Nanobody designs against ferrous iron transport protein A

The target is ferrous iron transport protein A from Clostridia, possibly a single domain of it: MTDTILPLSQLPNGAAGTIKYLTAQGQVRRHLLDLGLVAGSRIESIRRSPAGDPTAFNIRGAIIALRNEDADQIFITIDKTMEGKNECHR

The starting nanobody, numbered sequentially along its chain: QVQLQESGGGLVQAGGSLRLSCAASGRTSGINQLGWFRKAPGKEREFVAAINLNDGDTYYADSVKGRFAFSRDNAKNTVYLQMNSLKPEDTAVYYCVAIEDDDDDYSGKEPDVYWGQGTQVTVSS

Predicted starting complex, target first:
């Protein structure tokens, strides 16, 4: 069963996902890859800034901020095990 | 290899409804996801909705959640987006997108992404 691929901009607050691919090209692509946004890497959404954009993400322990226009160039699958974290208390 | 044809756009008053359709043709057997993006003048393209064709799970942007819903016709290669309670801020060109992803392929191939040409939705106040 194939997981749904969504833009990073749609990762819910507090959820985690796995990067599948980037559509960014040129200098923007190089910059995103340098931040660790490579296929297979895990990323967590921390929260949106009070101004509404950018959104903070955790990638490999580093906190980065991405605007929606950049996040829409990063495609992920959402990690369903993170949504089941409350099962750890039972 | 895959062609997408959107239809169902038009002019509607605020509070009204429209149903968009997206018909996929060509080599469609590998398509596992369909979705919608929209672009309003002066704004960035934004995600609207996605449906996983294998399990039927749906995902919606917060701005449309509860107002927009996917449906399928008996024709297998067509999905619809029912848009209810439309607002002037929903005015945009709506694009269908199809994704072909082969997770079973050991080679690590990237998914193929196909975009339609768009259909205009205009919501008057």
């Amino acid at each position: 069963m194939t997981d749904t691929i969504l833009p990073l901009s749609q990762l819910p607050n507090g959820a985690a996902g796995t990067i599948k691919y980037l559509t960014a090209q040129g200098q923007v692509r190089r910059h995103l890859l340098d931040l660790g946004l490579v296929a297979g890497s895990r990323i967590e959404s921390i929260r949106r800034s009070p101004a509404g954009d950018p959104t903070a993400f955790n990638i490999r322990g580093a906190i980065i901020a991405l605007r929606n226009e950049d996040a829409d160039q990063i495609f992920i699958t959402i990690d369903k095990t993170m949504e089941g974290k409350n099962e750890c208390h039972r | 290899q895959v062609q997408l044809q959107e239809s169902g756009g038009g002019l509607v008053q605020a509070g009204g409804s429209l149903r968009l359709s997206c018909a996929a043709s060509g080599r469609t057997s590998g398509i596992n996801q369909l979705g919608w993006f929209r672009k309003a003048p002066g704004k960035e393209r934004e995600f609207v909705a996605a449906i996983n064709l294998n399990d039927g799970d749906t995902y919606y942007a917060d701005s449309v959640k509860g107002r927009f819903a996917f449906s399928r016709d008996n024709a297998k290669n067509t999905v619809y987006l029912q848009m209810n309670s439309l607002k002037p801020e929903d005015t945009a060109v709506y694009y269908c997108v199809a994704i072909e992803d082969d997770d079973d392929d050991y080679s690590g191939k990237e998914p193929d992404v196909y975009w339609g040409q768009g259909t205009q939705v205009t919501v008057s106040s």

All structures and binding effects described here are predicted, not measured.

1. The first design makes the swap p.Asn54Asp in the binder's CDR2, where the asparagine only grazes target Thr2. Predicted binding strength is about level with the reference, which is the best design so far and here the starting nanobody. The aspartate rests against target Met1 and hydrogen-bonds to the Thr2 backbone, but contacts with a chain end may be worth little. The swap is not kept.

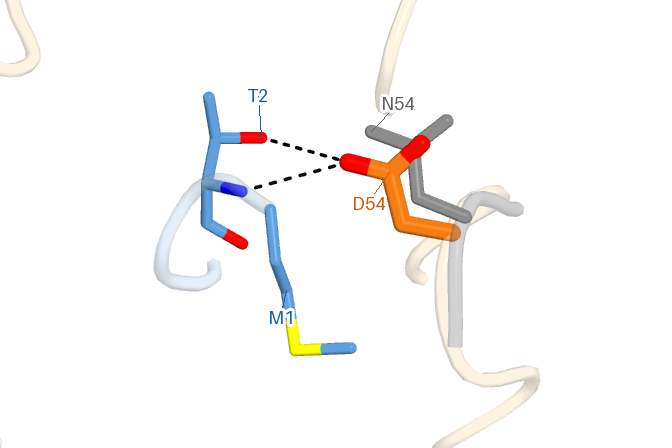
The p.Asn54Asp swap beside target Met1 and Thr2, with the old side chain gray, the new one orange and target residues blue. Each close-up shows one of several predicted models, with close polar atoms joined by dashes; only those that persist from model to model count as bonds in the text.

2. Also in CDR2, p.Tyr59Trp replaces a tyrosine that lies against target Thr4 and Leu6 and hydrogen-bonds to Thr4. Relative to the reference, this design is expected to bind about the same. Tryptophan keeps the packing and loses the hydrogen bond, so a different large ring appears to serve. Tyr59 stays.

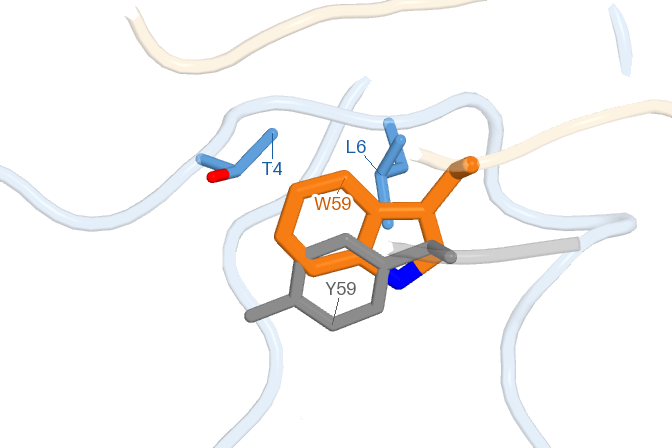
The p.Tyr59Trp swap with target Thr4 and Leu6.

3. In CDR1, p.Asn32Gly removes a side chain that leans on target Thr2. Modelled recognition of the target is essentially intact. Glycine makes no lasting contact, and binder Asp101 loses its packing on target Ile5 and its salt bridge to Lys20. These interactions seem dispensable here, but the reference is unchanged.

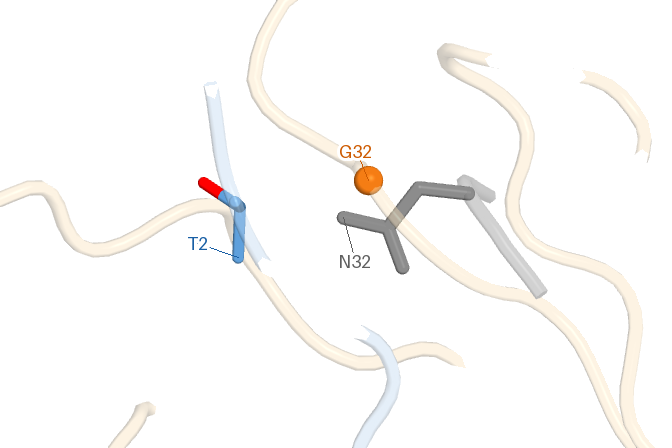
The p.Asn32Gly swap near target Thr2.

4. At the same position, p.Asn32Asp puts a negative charge on the side chain touching target Thr2. Predicted binding stays put. Aspartate, nearly the same shape as asparagine, makes the same contact. Taken with glycine, this suggests that little depends on side chain 32, and the asparagine remains.

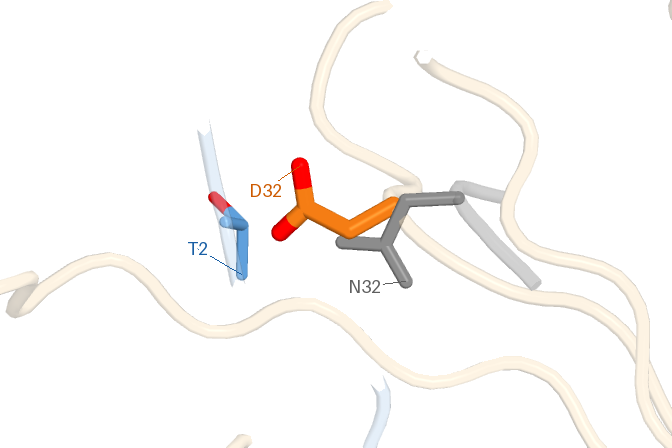
The p.Asn32Asp swap next to target Thr2.

5. The binder's CDR3 is changed by p.Pro111Gln, at a proline that sits against target Ile5 and Tyr21. The calculation shows no net effect on binding. Glutamine finds no stable partner, and the nanobody shifts on the target. The binder's Phe47 backbone and Asp101 gain hydrogen bonds to target Asp72 and Thr2, respectively. Meanwhile binder Asn52 loses its bond to the Thr2 backbone, and Asp101 leaves Ile5 and Lys20. Gains and losses may cancel, and Pro111 is retained.

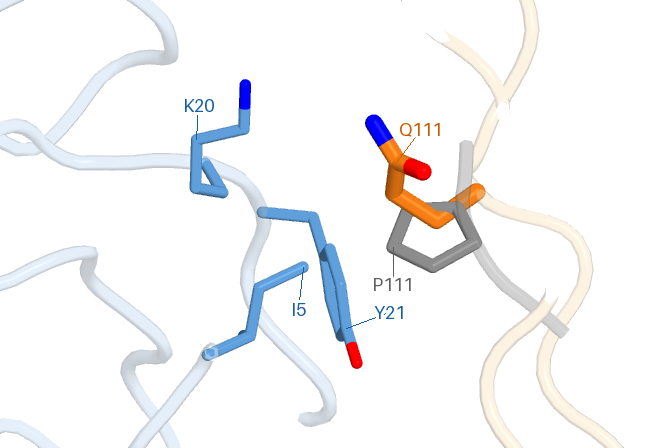
The p.Pro111Gln swap with target Ile5, Lys20 and Tyr21.

6. Back in CDR1, p.Gln33Leu replaces a glutamine that contacts target Thr4 and Ile5 and hydrogen-bonds to the Ile5 backbone. On this prediction, the swap would make binding weaker. Leucine meets target Ile5 and Phe75, but its side chain cannot form a hydrogen bond. The nanobody moves, picking up other contacts while binder Asn52 loses its bonds to target Thr2 and Thr4. A polar group at 33 probably helps hold the target's N-terminal segment in register. The swap is dropped.

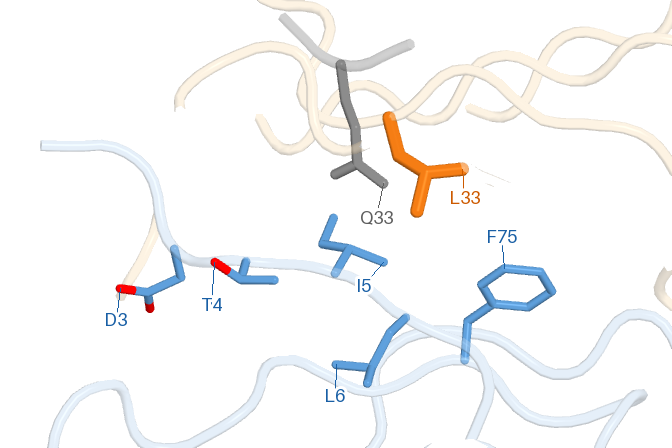
The p.Gln33Leu swap with target residues Asp3 to Leu6 and Phe75.

7. Next door in CDR1, p.Leu34Met changes a residue with no persistent target contact. Predicted binding strength is higher than for the reference. Methionine does not engage the target either, yet the interface adjusts. The backbones of binder framework residues Arg45 and Phe47 hydrogen-bond to Gln73 and Asp72, both helical residues of the target, and binder Ile99 reaches target Phe75. Binder Asn32, Gln33 and Phe47 give up packing on target Thr2, Thr4 and Leu6, respectively. The effect is presumably indirect, perhaps through the nanobody's internal packing. This design becomes the reference.

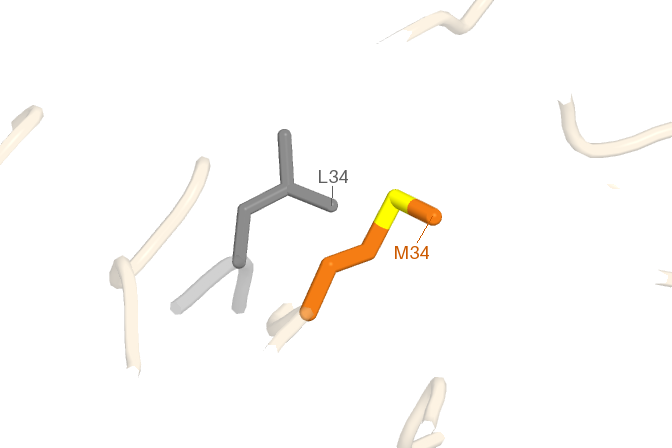
The p.Leu34Met swap, with no target residue close enough to be drawn.

8. With Met34 in place, p.Pro111Leu revisits the CDR3 proline, which now touches target Ile5, Lys20 and Tyr21. Relative to the reference, this design is predicted to bind much the same. Leucine keeps Ile5 and Lys20 but not Tyr21, and binder Asp101 slips off Ile5. Since glutamine is also tolerated, the proline ring seems inessential. The swap is not carried forward.

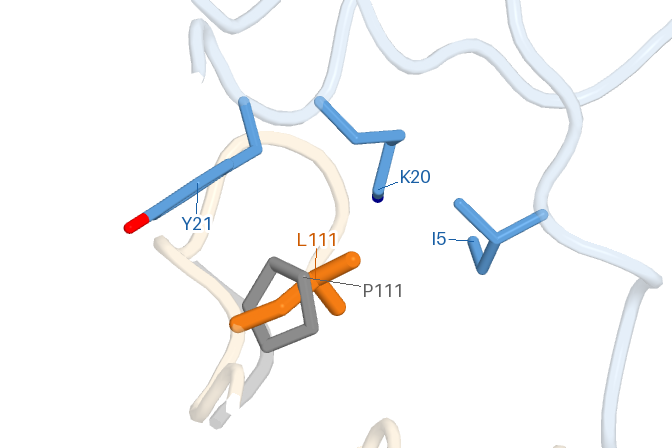
The p.Pro111Leu swap against target Ile5, Lys20 and Tyr21.

9. In CDR2, p.Tyr59Arg replaces the tyrosine, which in this reference still covers target Thr4 and Leu6 but no longer hydrogen-bonds to Thr4. Modelled recognition of the target is poorer. Arginine keeps the Leu6 contact and forms a salt bridge with target Glu83. Despite some other new interactions, the contacts with target Asp72, Gln73 and Phe75 that came with Met34 disappear. The charge pair apparently does not make up for them, so Tyr59 stays.

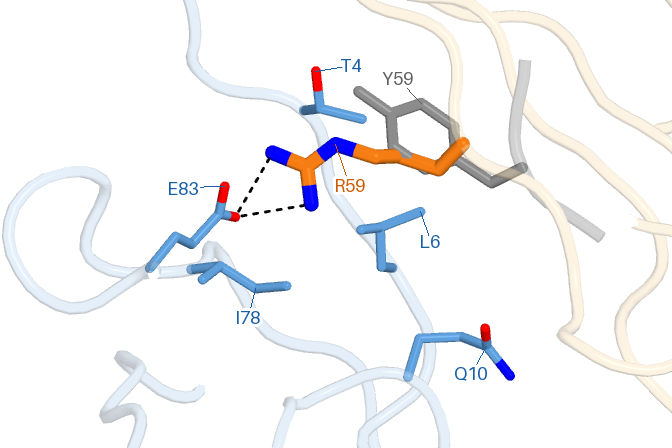
The p.Tyr59Arg swap with target Thr4, Leu6, Gln10, Ile78 and Glu83.

10. Elsewhere in CDR2, p.Asn52Leu replaces an asparagine that hydrogen-bonds to target Thr4. Computed binding goes down sharply. The model cannot place the nanobody reliably, so there are no new contacts to read. A plausible explanation is that leucine, similar in size but nonpolar, leaves the threonine without its partner. Asn52 is kept.

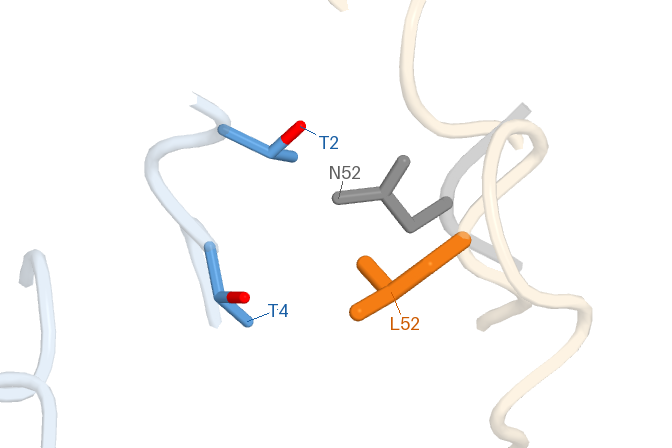
The p.Asn52Leu swap near target Thr2 and Thr4.

11. The binder is changed by p.Tyr59Phe, which takes the hydroxyl off the CDR2 ring lying on target Thr4 and Leu6. Predicted binding is impaired. Phenylalanine packs on the same residues, and binder Asn52 and Glu110 gain a hydrogen bond to the target's Thr2 backbone and a salt bridge to its Arg29, respectively. As with arginine, however, the contacts gained with Met34 are lost. The local contacts do not explain this: the tyrosine has no hydrogen bond to the target in this reference, and tryptophan is tolerated in the starting nanobody. The reference stands.

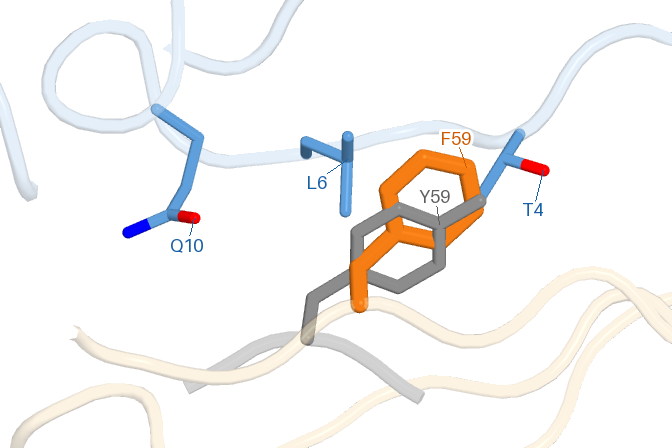
The p.Tyr59Phe swap with target Thr4, Leu6 and Gln10.

12. In CDR1, p.Gln33Asn shortens the side chain that touches target Ile5 and hydrogen-bonds to its backbone. On this prediction, the swap would make binding stronger. Asparagine bonds to the backbones of both Asp3 and Ile5 and packs against Thr4 and Ile5. Binder Asn32, Asn52 and Trp115 gain packing on target Thr2, Thr4 and Thr23, respectively, while Pro111 leaves Ile5. The shorter amide seems better placed to pair with the target's main chain, which the leucine side chain cannot do. The new reference carries Asn33 and Met34.

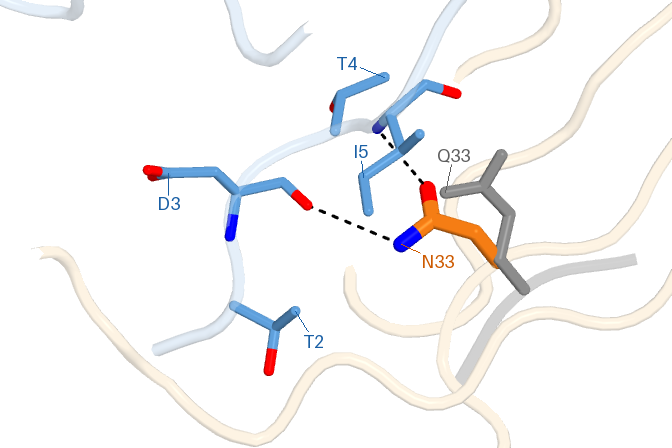
The p.Gln33Asn swap alongside target Thr2, Asp3, Thr4 and Ile5.

13. In CDR3, p.Glu110Ser trims a glutamate that rests on Tyr21, in a target strand. Predicted binding strength is far lower than for the reference. Serine only brushes target Tyr21 and Leu22, and the nanobody settles into a different position. New contacts, including CDR3 contacts with target Thr18 and Lys20, come at the expense of binder Asn33 on Thr4, Phe37 on Phe75 and the Phe47 backbone bond to Asp72. The longer side chain may brace the nanobody, though this swap cannot separate length from charge. Glu110 stays.

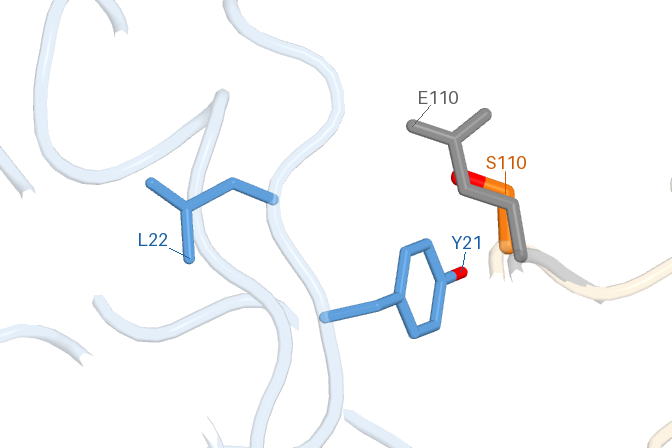
The p.Glu110Ser swap near target Tyr21 and Leu22, with the old binder laid onto the new pose.

14. Also in CDR3, p.Asp105Glu lengthens an acidic side chain that sits near the similarly charged target Asp3. Relative to the reference, this design is expected to bind about equally well. Glutamate makes no lasting target contact, so the close approach of like charges is gone. That repulsion is probably minor, and the swap is not adopted.

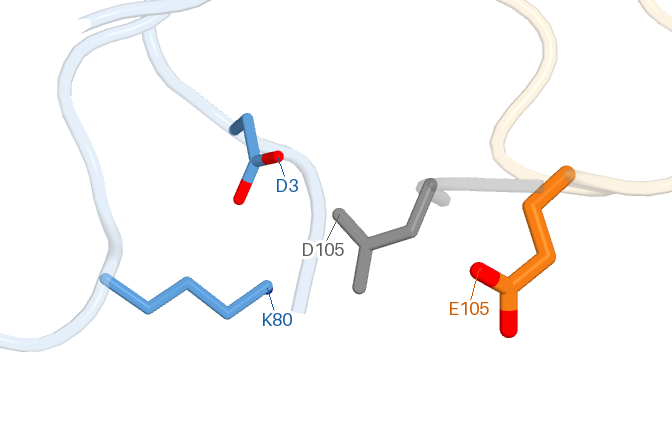
The p.Asp105Glu swap with target Asp3 and Lys80.

15. In the same loop, p.Asp101Tyr replaces an aspartate that touches target Ile5 and forms a salt bridge with Lys20. Modelled recognition of the target is better. Tyrosine spreads across target Asp3, Ile5, Lys20 and Thr77 and hydrogen-bonds to Lys20, while binder Asp103 gains a bond to the target's Thr2 backbone. The ring links the N-terminal segment to the neighbouring strand residues, and this broad packing likely outweighs the charge pair, whose loss is also tolerated in designs 3 and 5. Tyr101 joins Asn33 and Met34 in the reference.

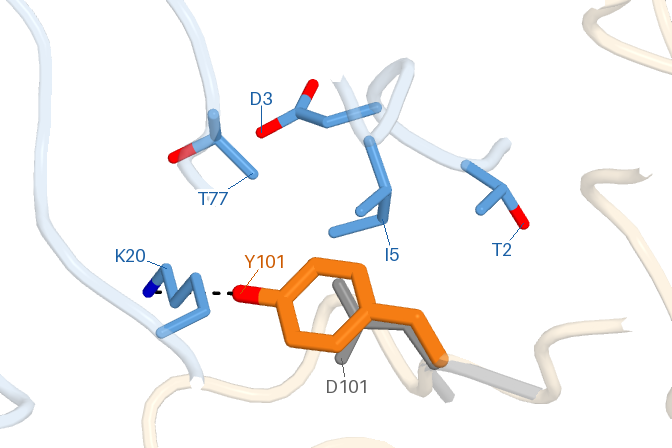
The p.Asp101Tyr swap among target Thr2, Asp3, Ile5, Lys20 and Thr77.

16. In CDR2, p.Ala50Val enlarges a residue that just reaches target Leu6. Computed binding falls steeply, and no trustworthy arrangement of the complex emerges. The branched side chain may crowd Leu6 or the binder's own neighbouring residues, but there are no contacts to confirm this. Ala50 is retained.

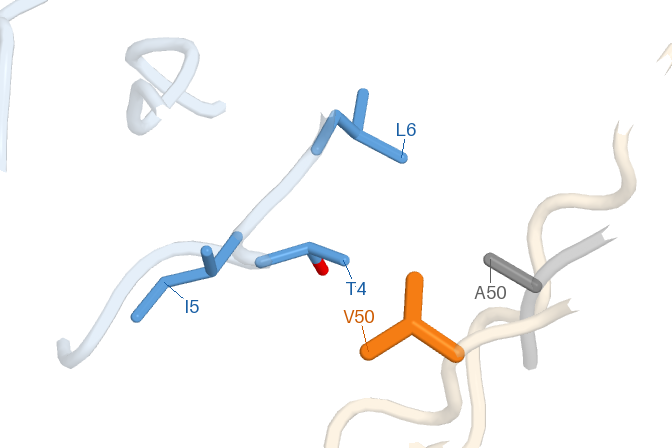
The p.Ala50Val swap near target Thr4, Ile5 and Leu6.

17. The binder is changed by p.Asn54Arg, at the CDR2 asparagine that now hydrogen-bonds to target Thr2. No net effect on binding is predicted. Arginine packs against target Asp3 and forms a salt bridge with it, and binder Asn52 also bonds to Asp3. In exchange, binder Asn32 loses its packing on target Thr2, and Asn52 and Asp103 lose their bonds to that residue's backbone. With either charge tolerated, position 54 seems permissive. The swap is not kept.

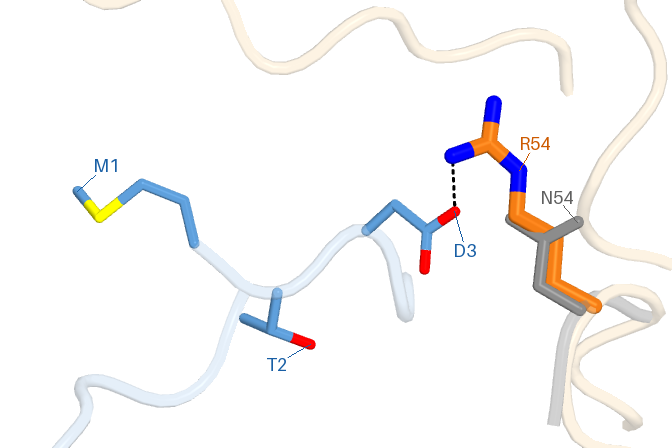
The p.Asn54Arg swap beside target Met1, Thr2 and Asp3.

The best design overall is design 15, p.Gln33Asn + p.Leu34Met + p.Asp101Tyr. It has a confidently modelled interface and is predicted to bind far better than the starting nanobody.

Its sequence is: QVQLQESGGGLVQAGGSLRLSCAASGRTSGINNMGWFRKAPGKEREFVAAINLNDGDTYYADSVKGRFAFSRDNAKNTVYLQMNSLKPEDTAVYYCVAIEYDDDDYSGKEPDVYWGQGTQVTVSS

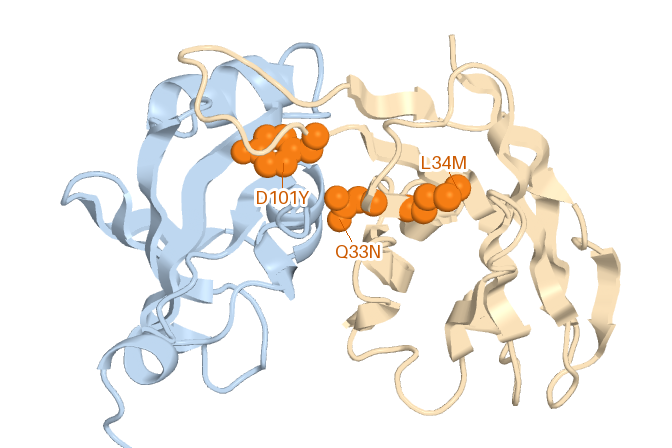
The whole final complex, with the target pale blue, the binder pale orange and the side chains that differ from the start as orange spheres.

For this target, the predictions favor a binder that grips the N-terminal segment, Thr2 to Leu6, with short polar side chains and flanking aromatic rings. Binder Asn33 pairs with the target's Asp3 and Ile5 backbone, and Asn52 with Thr2 and Thr4. Tyr101 covers target Ile5, Lys20 and Thr77, while Tyr59 lies over Thr4 and Leu6. The predictions also favor a small residue at binder position 50, glutamate over serine at 110, and methionine at 34, which seems to act indirectly. In the final model, binder Phe37, Ile99, Val113 and Trp115 surround target Phe75, and the Arg45 and Phe47 backbones bond to target Gln73 and Asp72, although none of these binder residues is tested by a swap.

The models argue against leucine in place of the amides at 33 and 52, added bulk at 50, trimming 110 to serine, and arginine or phenylalanine at 59. Positions 32, 54, 105 and 111 tolerate the swaps tried, and the new salt bridges from 54 and 59 bring no predicted gain. Backbone hydrogen bonds and broad packing appear to serve this surface better than added charge pairs.